# A nanobody against a limonene-1,2-epoxide hydrolase domain

The target was a limonene-1,2-epoxide hydrolase domain-containing protein from Pseudomonadota.

Target sequence: MRHCRENVRKFHCDFGIGNKFTVDWTVVHIAGAGNVVLNERNDIFLHENGWRITLPVMVTVTVENGVITVWRDYFDPADFDRQLNQIGK

Starting nanobody, numbered sequentially along the chain: QLQLVESGGGLVQAGGSMRLSCAASRNISYFIAGWHRQAPGKQRELVALIFLGFPTYADSVKGRFTISRDNTKNTVYLQMNSLKVEDTAVYYCAAFSPFNMHSYWGQGTQVTVSS

Predicted starting complex, target first:
């Protein structure tokens, strides 16, 4: 759980970005099925200029021998595009 | 699995222009995409990023370089104008997925600016 906060900050570090963009993941529901972790997230994309996109995402993660071998994300691209069009003026 | 392949580098005279291209093996429209560079003996530094149509530039290249993308071709561009000798570096295309926090890097393309 502490890795979620570190992962948000790692996004900036890995790219050398000075906080122009941030992403926050909020897990809503989480469940396990064998070696697969399923979760529902609300992802928030923020730009320093005040633009905001909130996107529900379903995620599946497969873990084998302590490593992630599969990661799948599911979201509605029409919802994302609609919010993006409202930002783009 | 995402592959990034840079092209367009080479030798150019100071004051000249060059356009770099980065072809992605799949759709990266929802990724943060950009360019980093590494000069000999120096640390890799950010040059430009683009996310959702919003570019960000390093101070050293503002006004001279323009990042853009064509999502229908899965391609990111860096237009470099008014090139200086200090722009000489290996330029790396990079993409970052905000959904899984993974970064993807190309192999790099050499840009050499001669005086």
């Amino acid at each position: 759980m502490r890795h979620c906060r570190e992962n948000v900050r790692k996004f900036h570090c890995d790219f050398g970005i000075g906080n122009k963009f941030t992403v926050d993941w909020t897990v809503v529901h989480i469940a396990g099925a064998g070696n697969v972790v399923l979760n529902e997230r609300n992802d928030i994309f923020l730009h320093e200029n005040g633009w905001r996109i909130t996107l529900p995402v379903m995620v599946t993660v497969t873990v084998e021998n302590g490593v992630i071998t599969v990661w799948r994300d599911y979201f509605d691209p029409a919802d994302f595009d609609r919010q993006l069009n409202q930002i783009g003026k | 699995q995402l592959q990034l392949v840079e092209s367009g580098g080479g030798l150019v005279q100071a004051g000249g222009s060059m356009r770099l291209s980065c072809a992605a093996s799949r759709n990266i429209s929802y990724f943060i995409a950009g360019w980093h560079r590494q000069a000999p003996g120096k640390q890799r530094e950010l040059v430009a990023l683009i996310f959702l149509g919003f570019p960000t530039y390093a101070d050293s290249v503002k006004g001279r370089f323009t990042i853009s993308r064509d999502n229908t071709k899965n391609t990111v561009y860096l237009q470099m104008n008014s090139l200086k000798v200090e722009d000489t570096a290996v330029y790396y295309c990079a993409a970052f997925s905000p959904f899984n926090m993974h970064s993807y890097w190309g192999q790099g393309t050499q840009v050499t600016v001669s005086s």

All structures and binding outcomes described here came from computation, not from experiment.

## CDR2 beside target Phe15, Ile17 and Lys20

The first mutant had lysine in place of Leu49, which lay against target Phe15 and Ile17, and glycine in place of CDR3 Met101, which touched target Phe11 and Trp25. Predicted binding was reduced, and the starting design remained the reference. No reliable pose emerged. Both mutations plausibly cost hydrophobic contact, but their effects could not be separated.

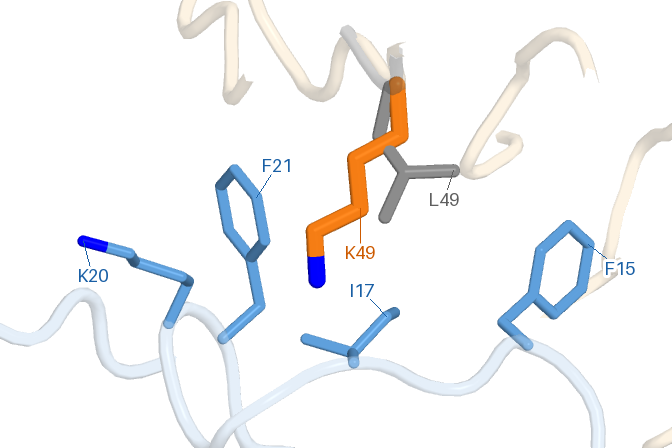
Lysine in place of Leu49, overlaid on the reference pose near target Phe15 and Ile17, with the old side chain gray, the new one orange and target residues blue. Throughout, dashed lines are the polar contacts of just the one model drawn; the discussion ignores those that don't recur across predictions.

Aspartate was put in place of Thr56, which rested against target Lys20. The mutation was predicted to be helpful and entered the reference. Asp56 kept the contact and added a salt bridge to the lysine, so charge pairing probably explained the gain.

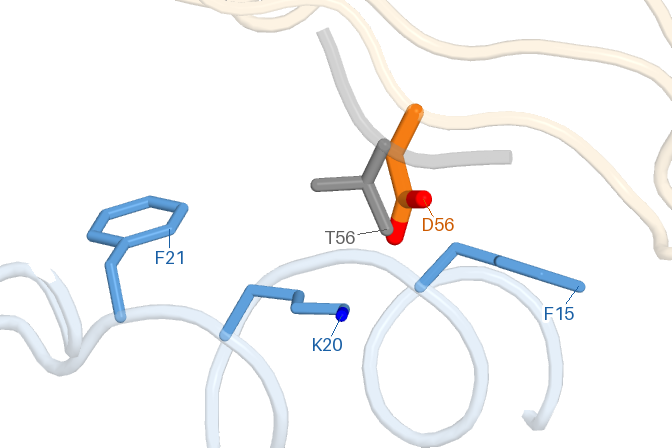
Aspartate in place of Thr56, with target Phe15, Lys20 and Phe21.

## The tip of CDR3

Nanobody Phe99 sat among target Phe45, Leu55, Val57, Asp73 and Phe75, with a backbone hydrogen bond to Arg41. With arginine in its place, predicted binding was greatly reduced. The complex could not be modelled with confidence, perhaps because this largely nonpolar pocket could not repay the cost of burying a charge.

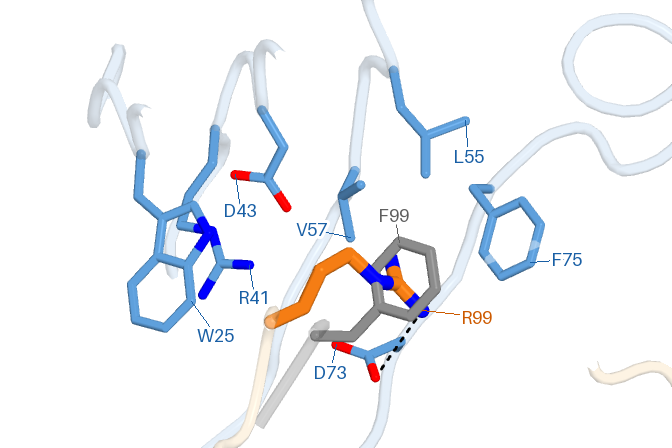
Arginine in place of Phe99, with target Arg41, Leu55, Val57 and Asp73.

Tyrosine in place of Phe99 added only a hydroxyl to the ring in that pocket. It was predicted to be very harmful and gave no dependable pose. The pocket may have lacked either room or a hydrogen-bonding partner for the extra group.

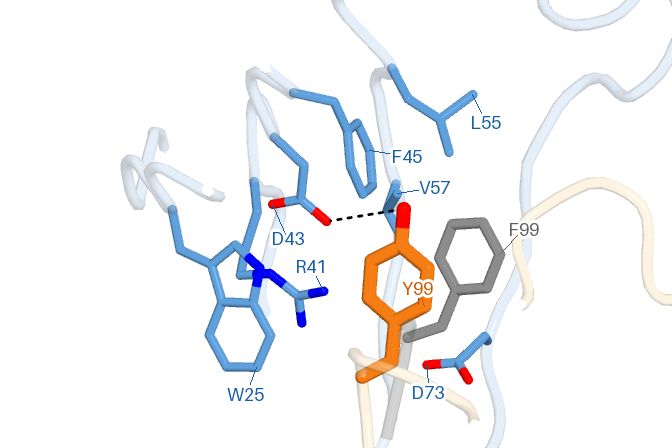
Tyrosine in place of Phe99, with target Phe45, Leu55 and Val57.

## The CDR1 and CDR2 flank

Another mutant carried valine in place of Phe54, a CDR2 residue that leaned on target Trp51. Predicted binding was reduced. Valine only grazed target His47 and Trp51, the nanobody shifted, and the salt bridge from Asp56 to target Lys20 disappeared. The larger ring had probably helped hold the loop in position.

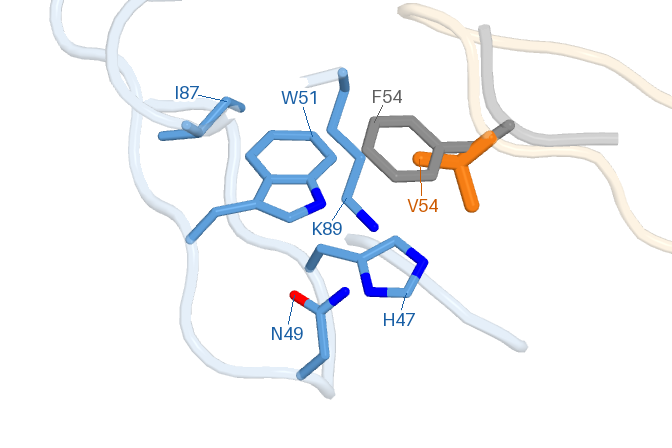
Valine in place of Phe54, with target His47, Trp51 and Ile87.

Glutamine in place of Asp56, the partner of target Lys20, was combined with threonine in place of CDR3 Ser103, which had no persistent target contact in the reference. The pair was predicted to be strongly harmful, and the binding mode became uncertain. Losing the negative charge was a likely cause, though the threonine may have contributed.

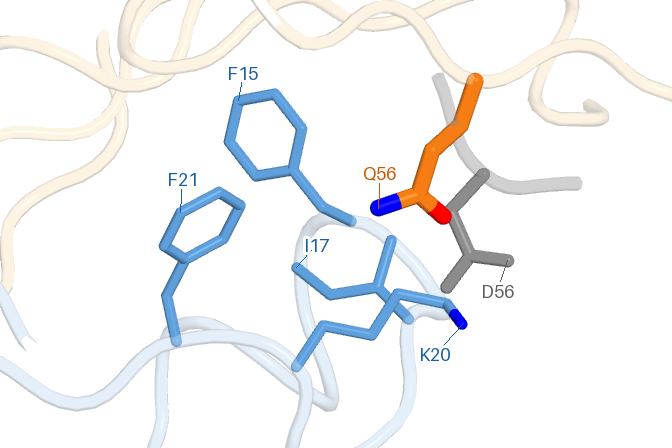
Glutamine in place of Asp56, with target Ile17 and Lys20.

Serine in place of Phe54 exchanged the ring on target Trp51 for a small polar group. Predicted binding was sharply reduced, with no trustworthy pose. Serine presumably supplied even less of the needed nonpolar surface than valine had.

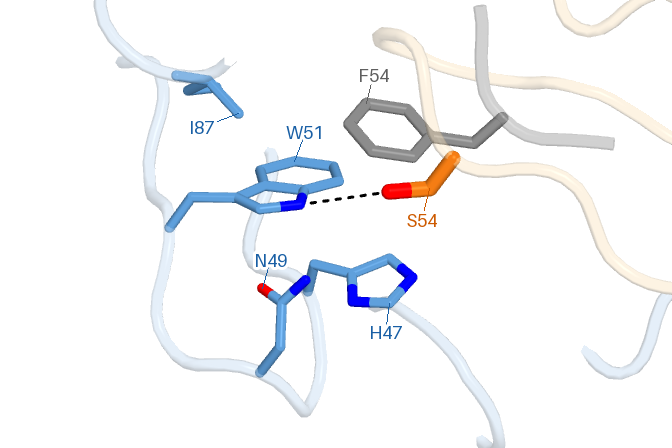
Serine in place of Phe54, with target His47, Trp51 and Ile87.

In CDR1, Tyr30 touched target Phe75, Pro77 and Phe80 and hydrogen-bonded to Asp81. Tryptophan in its place was predicted to be very harmful. No convincing complex was obtained; the indole may have been too bulky, and it lacked tyrosine's hydroxyl.

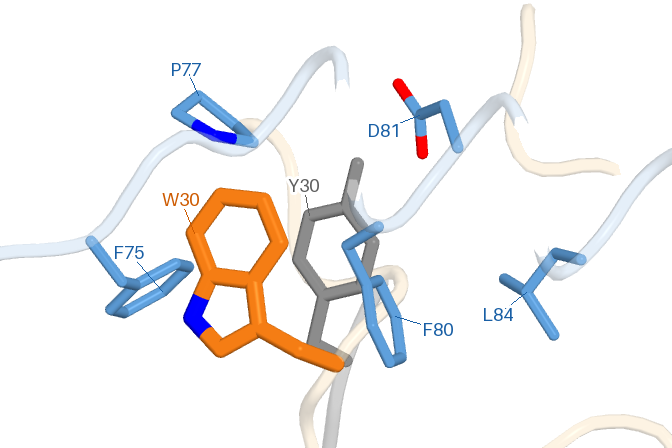
Tryptophan in place of Tyr30, with target Phe75, Pro77, Phe80 and Asp81.

Threonine in place of Phe54, the neighbour of target Trp51, came with isoleucine in place of Tyr57, a CDR2 residue without a regular target partner. Together they greatly reduced predicted binding and left the pose unresolved. This agreed with the other small residues tried at position 54, although an effect of Ile57 could not be excluded.

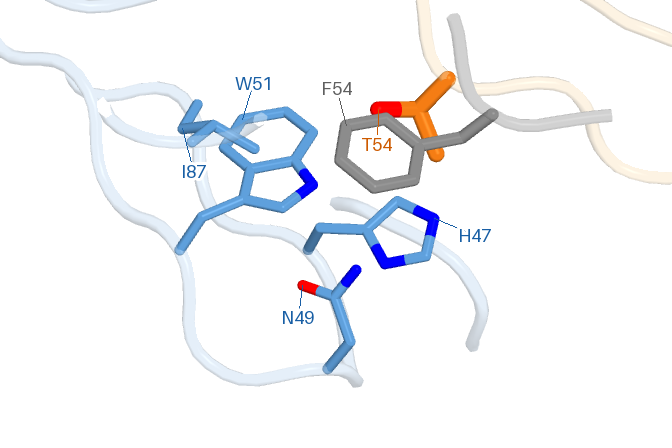
Threonine in place of Phe54, with target His47, Trp51 and Ile87.

Tyrosine was put in place of nanobody Phe51, whose ring met target Phe21 and Phe45. Predicted binding was much reduced, and the mutant could not be placed reliably. A hydroxyl among these aromatic rings would probably have shed water without finding a new partner.

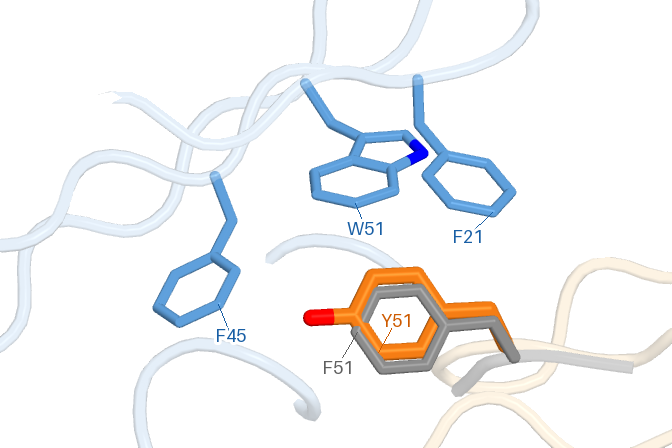
Tyrosine in place of nanobody Phe51, with target Phe21, Phe45 and Trp51.

The adjacent Leu52 contacted target Trp51, Phe80 and Leu84. Tyrosine in its place improved predicted binding, and this mutant became the reference. Tyr52 lay along target Asp81, Leu84 and Asn85, hydrogen-bonding to Asp81 and Asn85. Nanobody Tyr30 also reached target Leu84, while Phe54 traded target Trp51 for Ile87. Tyrosine seemed to suit a helix offering both nonpolar surface and polar partners.

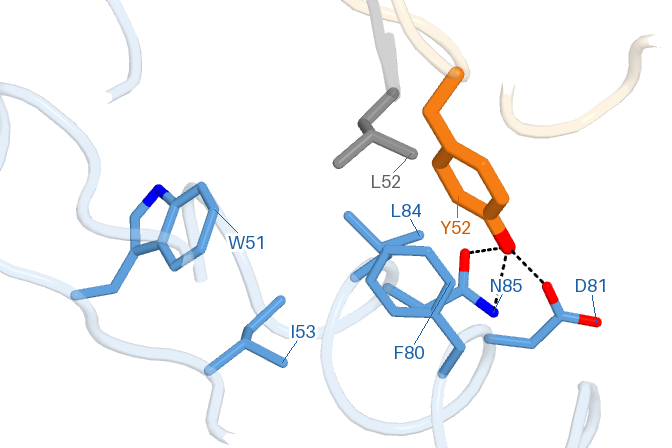
Tyrosine in place of Leu52, with target Asp81, Leu84 and Asn85.

The next mutant had glutamate in place of CDR1 Ile32, which touched target Ile17, and asparagine in place of CDR2 Gly53, which made no lasting target contact. Predicted binding was greatly improved, and both mutations joined the reference. Glu32 lay against target Phe15 and hydrogen-bonded to the backbone of Gly16, whereas Asn53 merely brushed target Asn85. The pose shifted, and nanobody His36, Leu49 and Ala94 lost contact with target Phe15. The new hydrogen bond may have anchored a better fit, but neither mutation was tested alone.

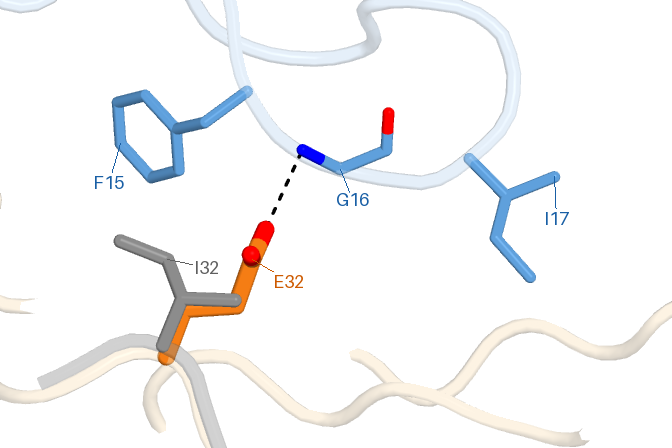
Glutamate in place of Ile32, with target Phe15, Gly16 and Ile17.

Serine was then put in place of Tyr30, which now spanned target Phe75, Pro77, Phe80, Asp81 and Leu84 and still hydrogen-bonded to Asp81. The mutation was predicted to be highly harmful. Serine reached only target Phe75, and in the altered pose Tyr52 gained contact with target Phe80 but lost its hydrogen bonds. The two tyrosines apparently worked together along the helix.

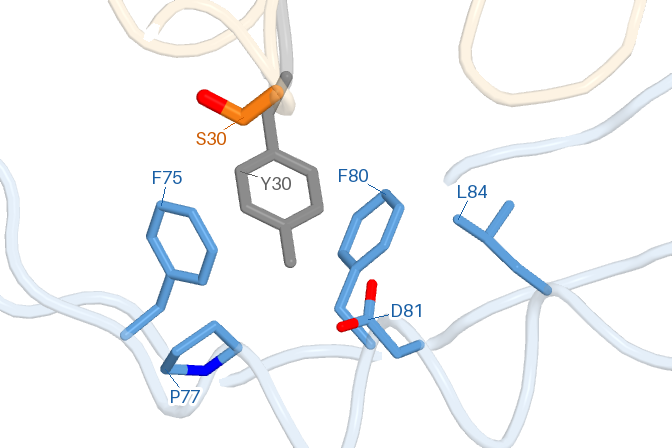
Serine in place of Tyr30, with target Phe75, Phe80, Asp81 and Leu84.

## CDR3 on the target's strands

Tyrosine in place of Phe99 was tried in the updated reference, where the phenylalanine also touched target Phe80 and had a further backbone hydrogen bond to Trp71. Predicted binding was again greatly reduced, without a credible pose. The changes elsewhere had seemingly left the pocket no more tolerant of a hydroxyl.

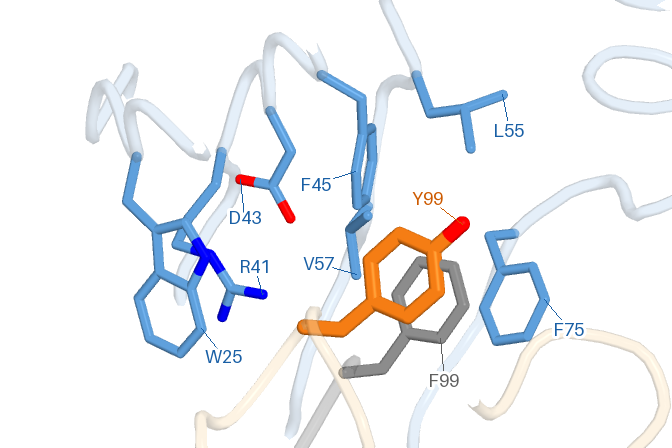
Tyrosine in place of Phe99, with target Phe45, Leu55, Val57 and Phe75.

Asparagine in place of Asp56, which touched target Ile17 and paired with Lys20, accompanied arginine in place of Asn100, which rested on target Trp71. The combination was predicted to be very harmful. Arg100 stayed on the tryptophan, but Asn56 only skimmed target Gly18 and Asn19, and Tyr30 lost contact with target Leu84. The missing salt bridge was a plausible cause, though the arginine's share remained unknown.

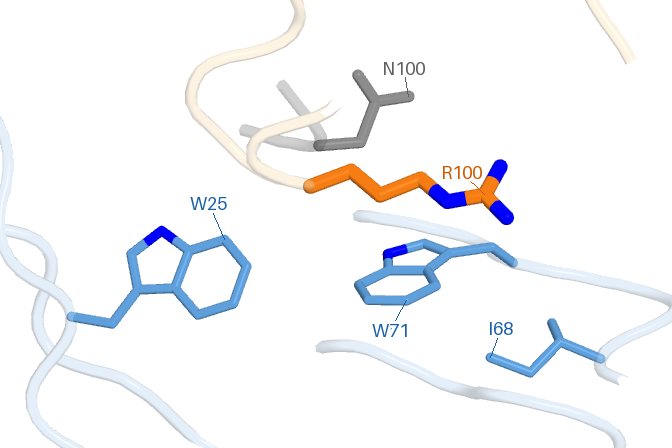
Arginine in place of Asn100, with target Trp25, Ile68 and Trp71.

Glutamate in place of Phe99 substituted a carboxylate for the ring lying against target Phe45, Leu55 and Val57. Predicted binding was severely reduced, and no well-defined complex resulted. Burying an acid in nonpolar surroundings, close to target Asp73, was probably costly.

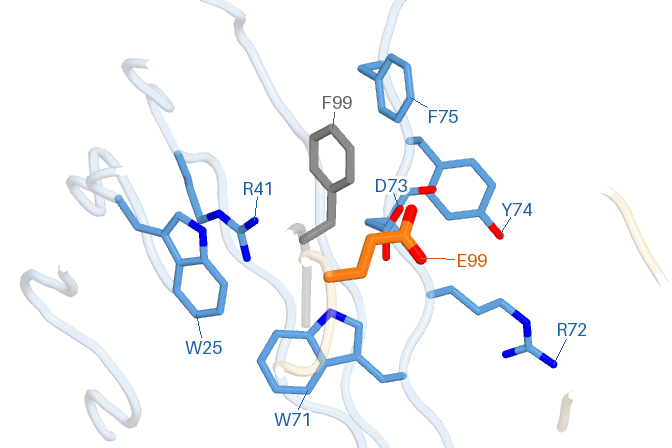
Glutamate in place of Phe99, overlaid on the reference pose near target Arg41, Asp73 and Phe75.

Tyrosine in place of Phe99, in the same pocket, was paired with serine in place of Asn100, beside target Trp71. These mutations were predicted to be strongly harmful, and the pose was uncertain. The smaller neighbour did not rescue the tyrosine, and its own effect could not be judged.

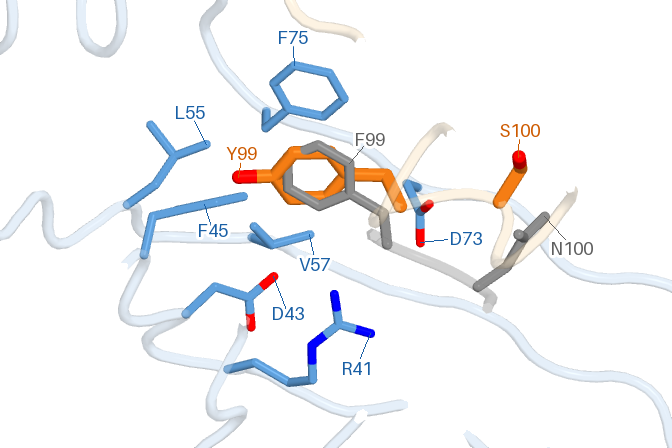
Tyrosine in place of Phe99 and serine in place of Asn100, with target Arg41, Phe45, Leu55 and Phe75.

## The interface as a whole

The best design carried glutamate in place of Ile32, tyrosine in place of Leu52, asparagine in place of Gly53 and aspartate in place of Thr56. Its predicted binding was greatly improved over the start, and its interface was modelled with confidence.

Final sequence: QLQLVESGGGLVQAGGSMRLSCAASRNISYFEAGWHRQAPGKQRELVALIFYNFPDYADSVKGRFTISRDNTKNTVYLQMNSLKVEDTAVYYCAAFSPFNMHSYWGQGTQVTVSS

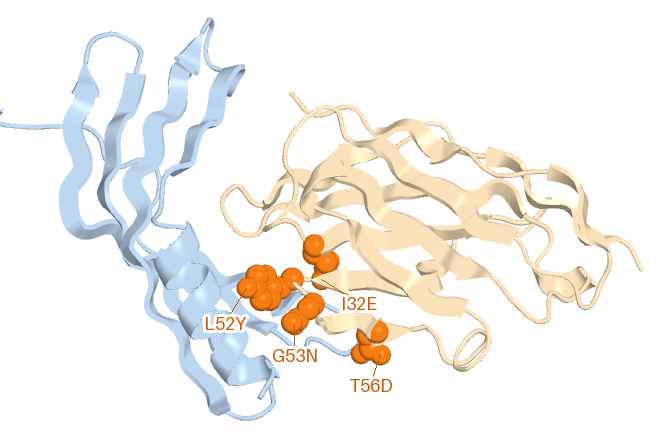
The final complex, with the target pale blue, the nanobody pale orange and side chains that differ from the start as orange spheres.

The predictions favored a binder with phenylalanine at position 99, in the pocket on the target's strands, and at 51 and 54, against nonpolar target residues including Phe21. They favored tyrosine at 30 and 52, where the target helix offered Asp81 and Asn85 as hydrogen-bonding partners. Acids suited sites with a specific partner: aspartate at 56 facing target Lys20, and glutamate at 32 facing the backbone of target Gly16, the latter tested only together with Asn53.

The predictions argued against a charge at 99, a hydroxyl on the rings at 51 or 99, small residues at 54, and serine or tryptophan at 30. Less certainly, since the evidence came from double mutants, they also favored keeping the charge at 56 and the hydrophobic side chains at 49 and 101.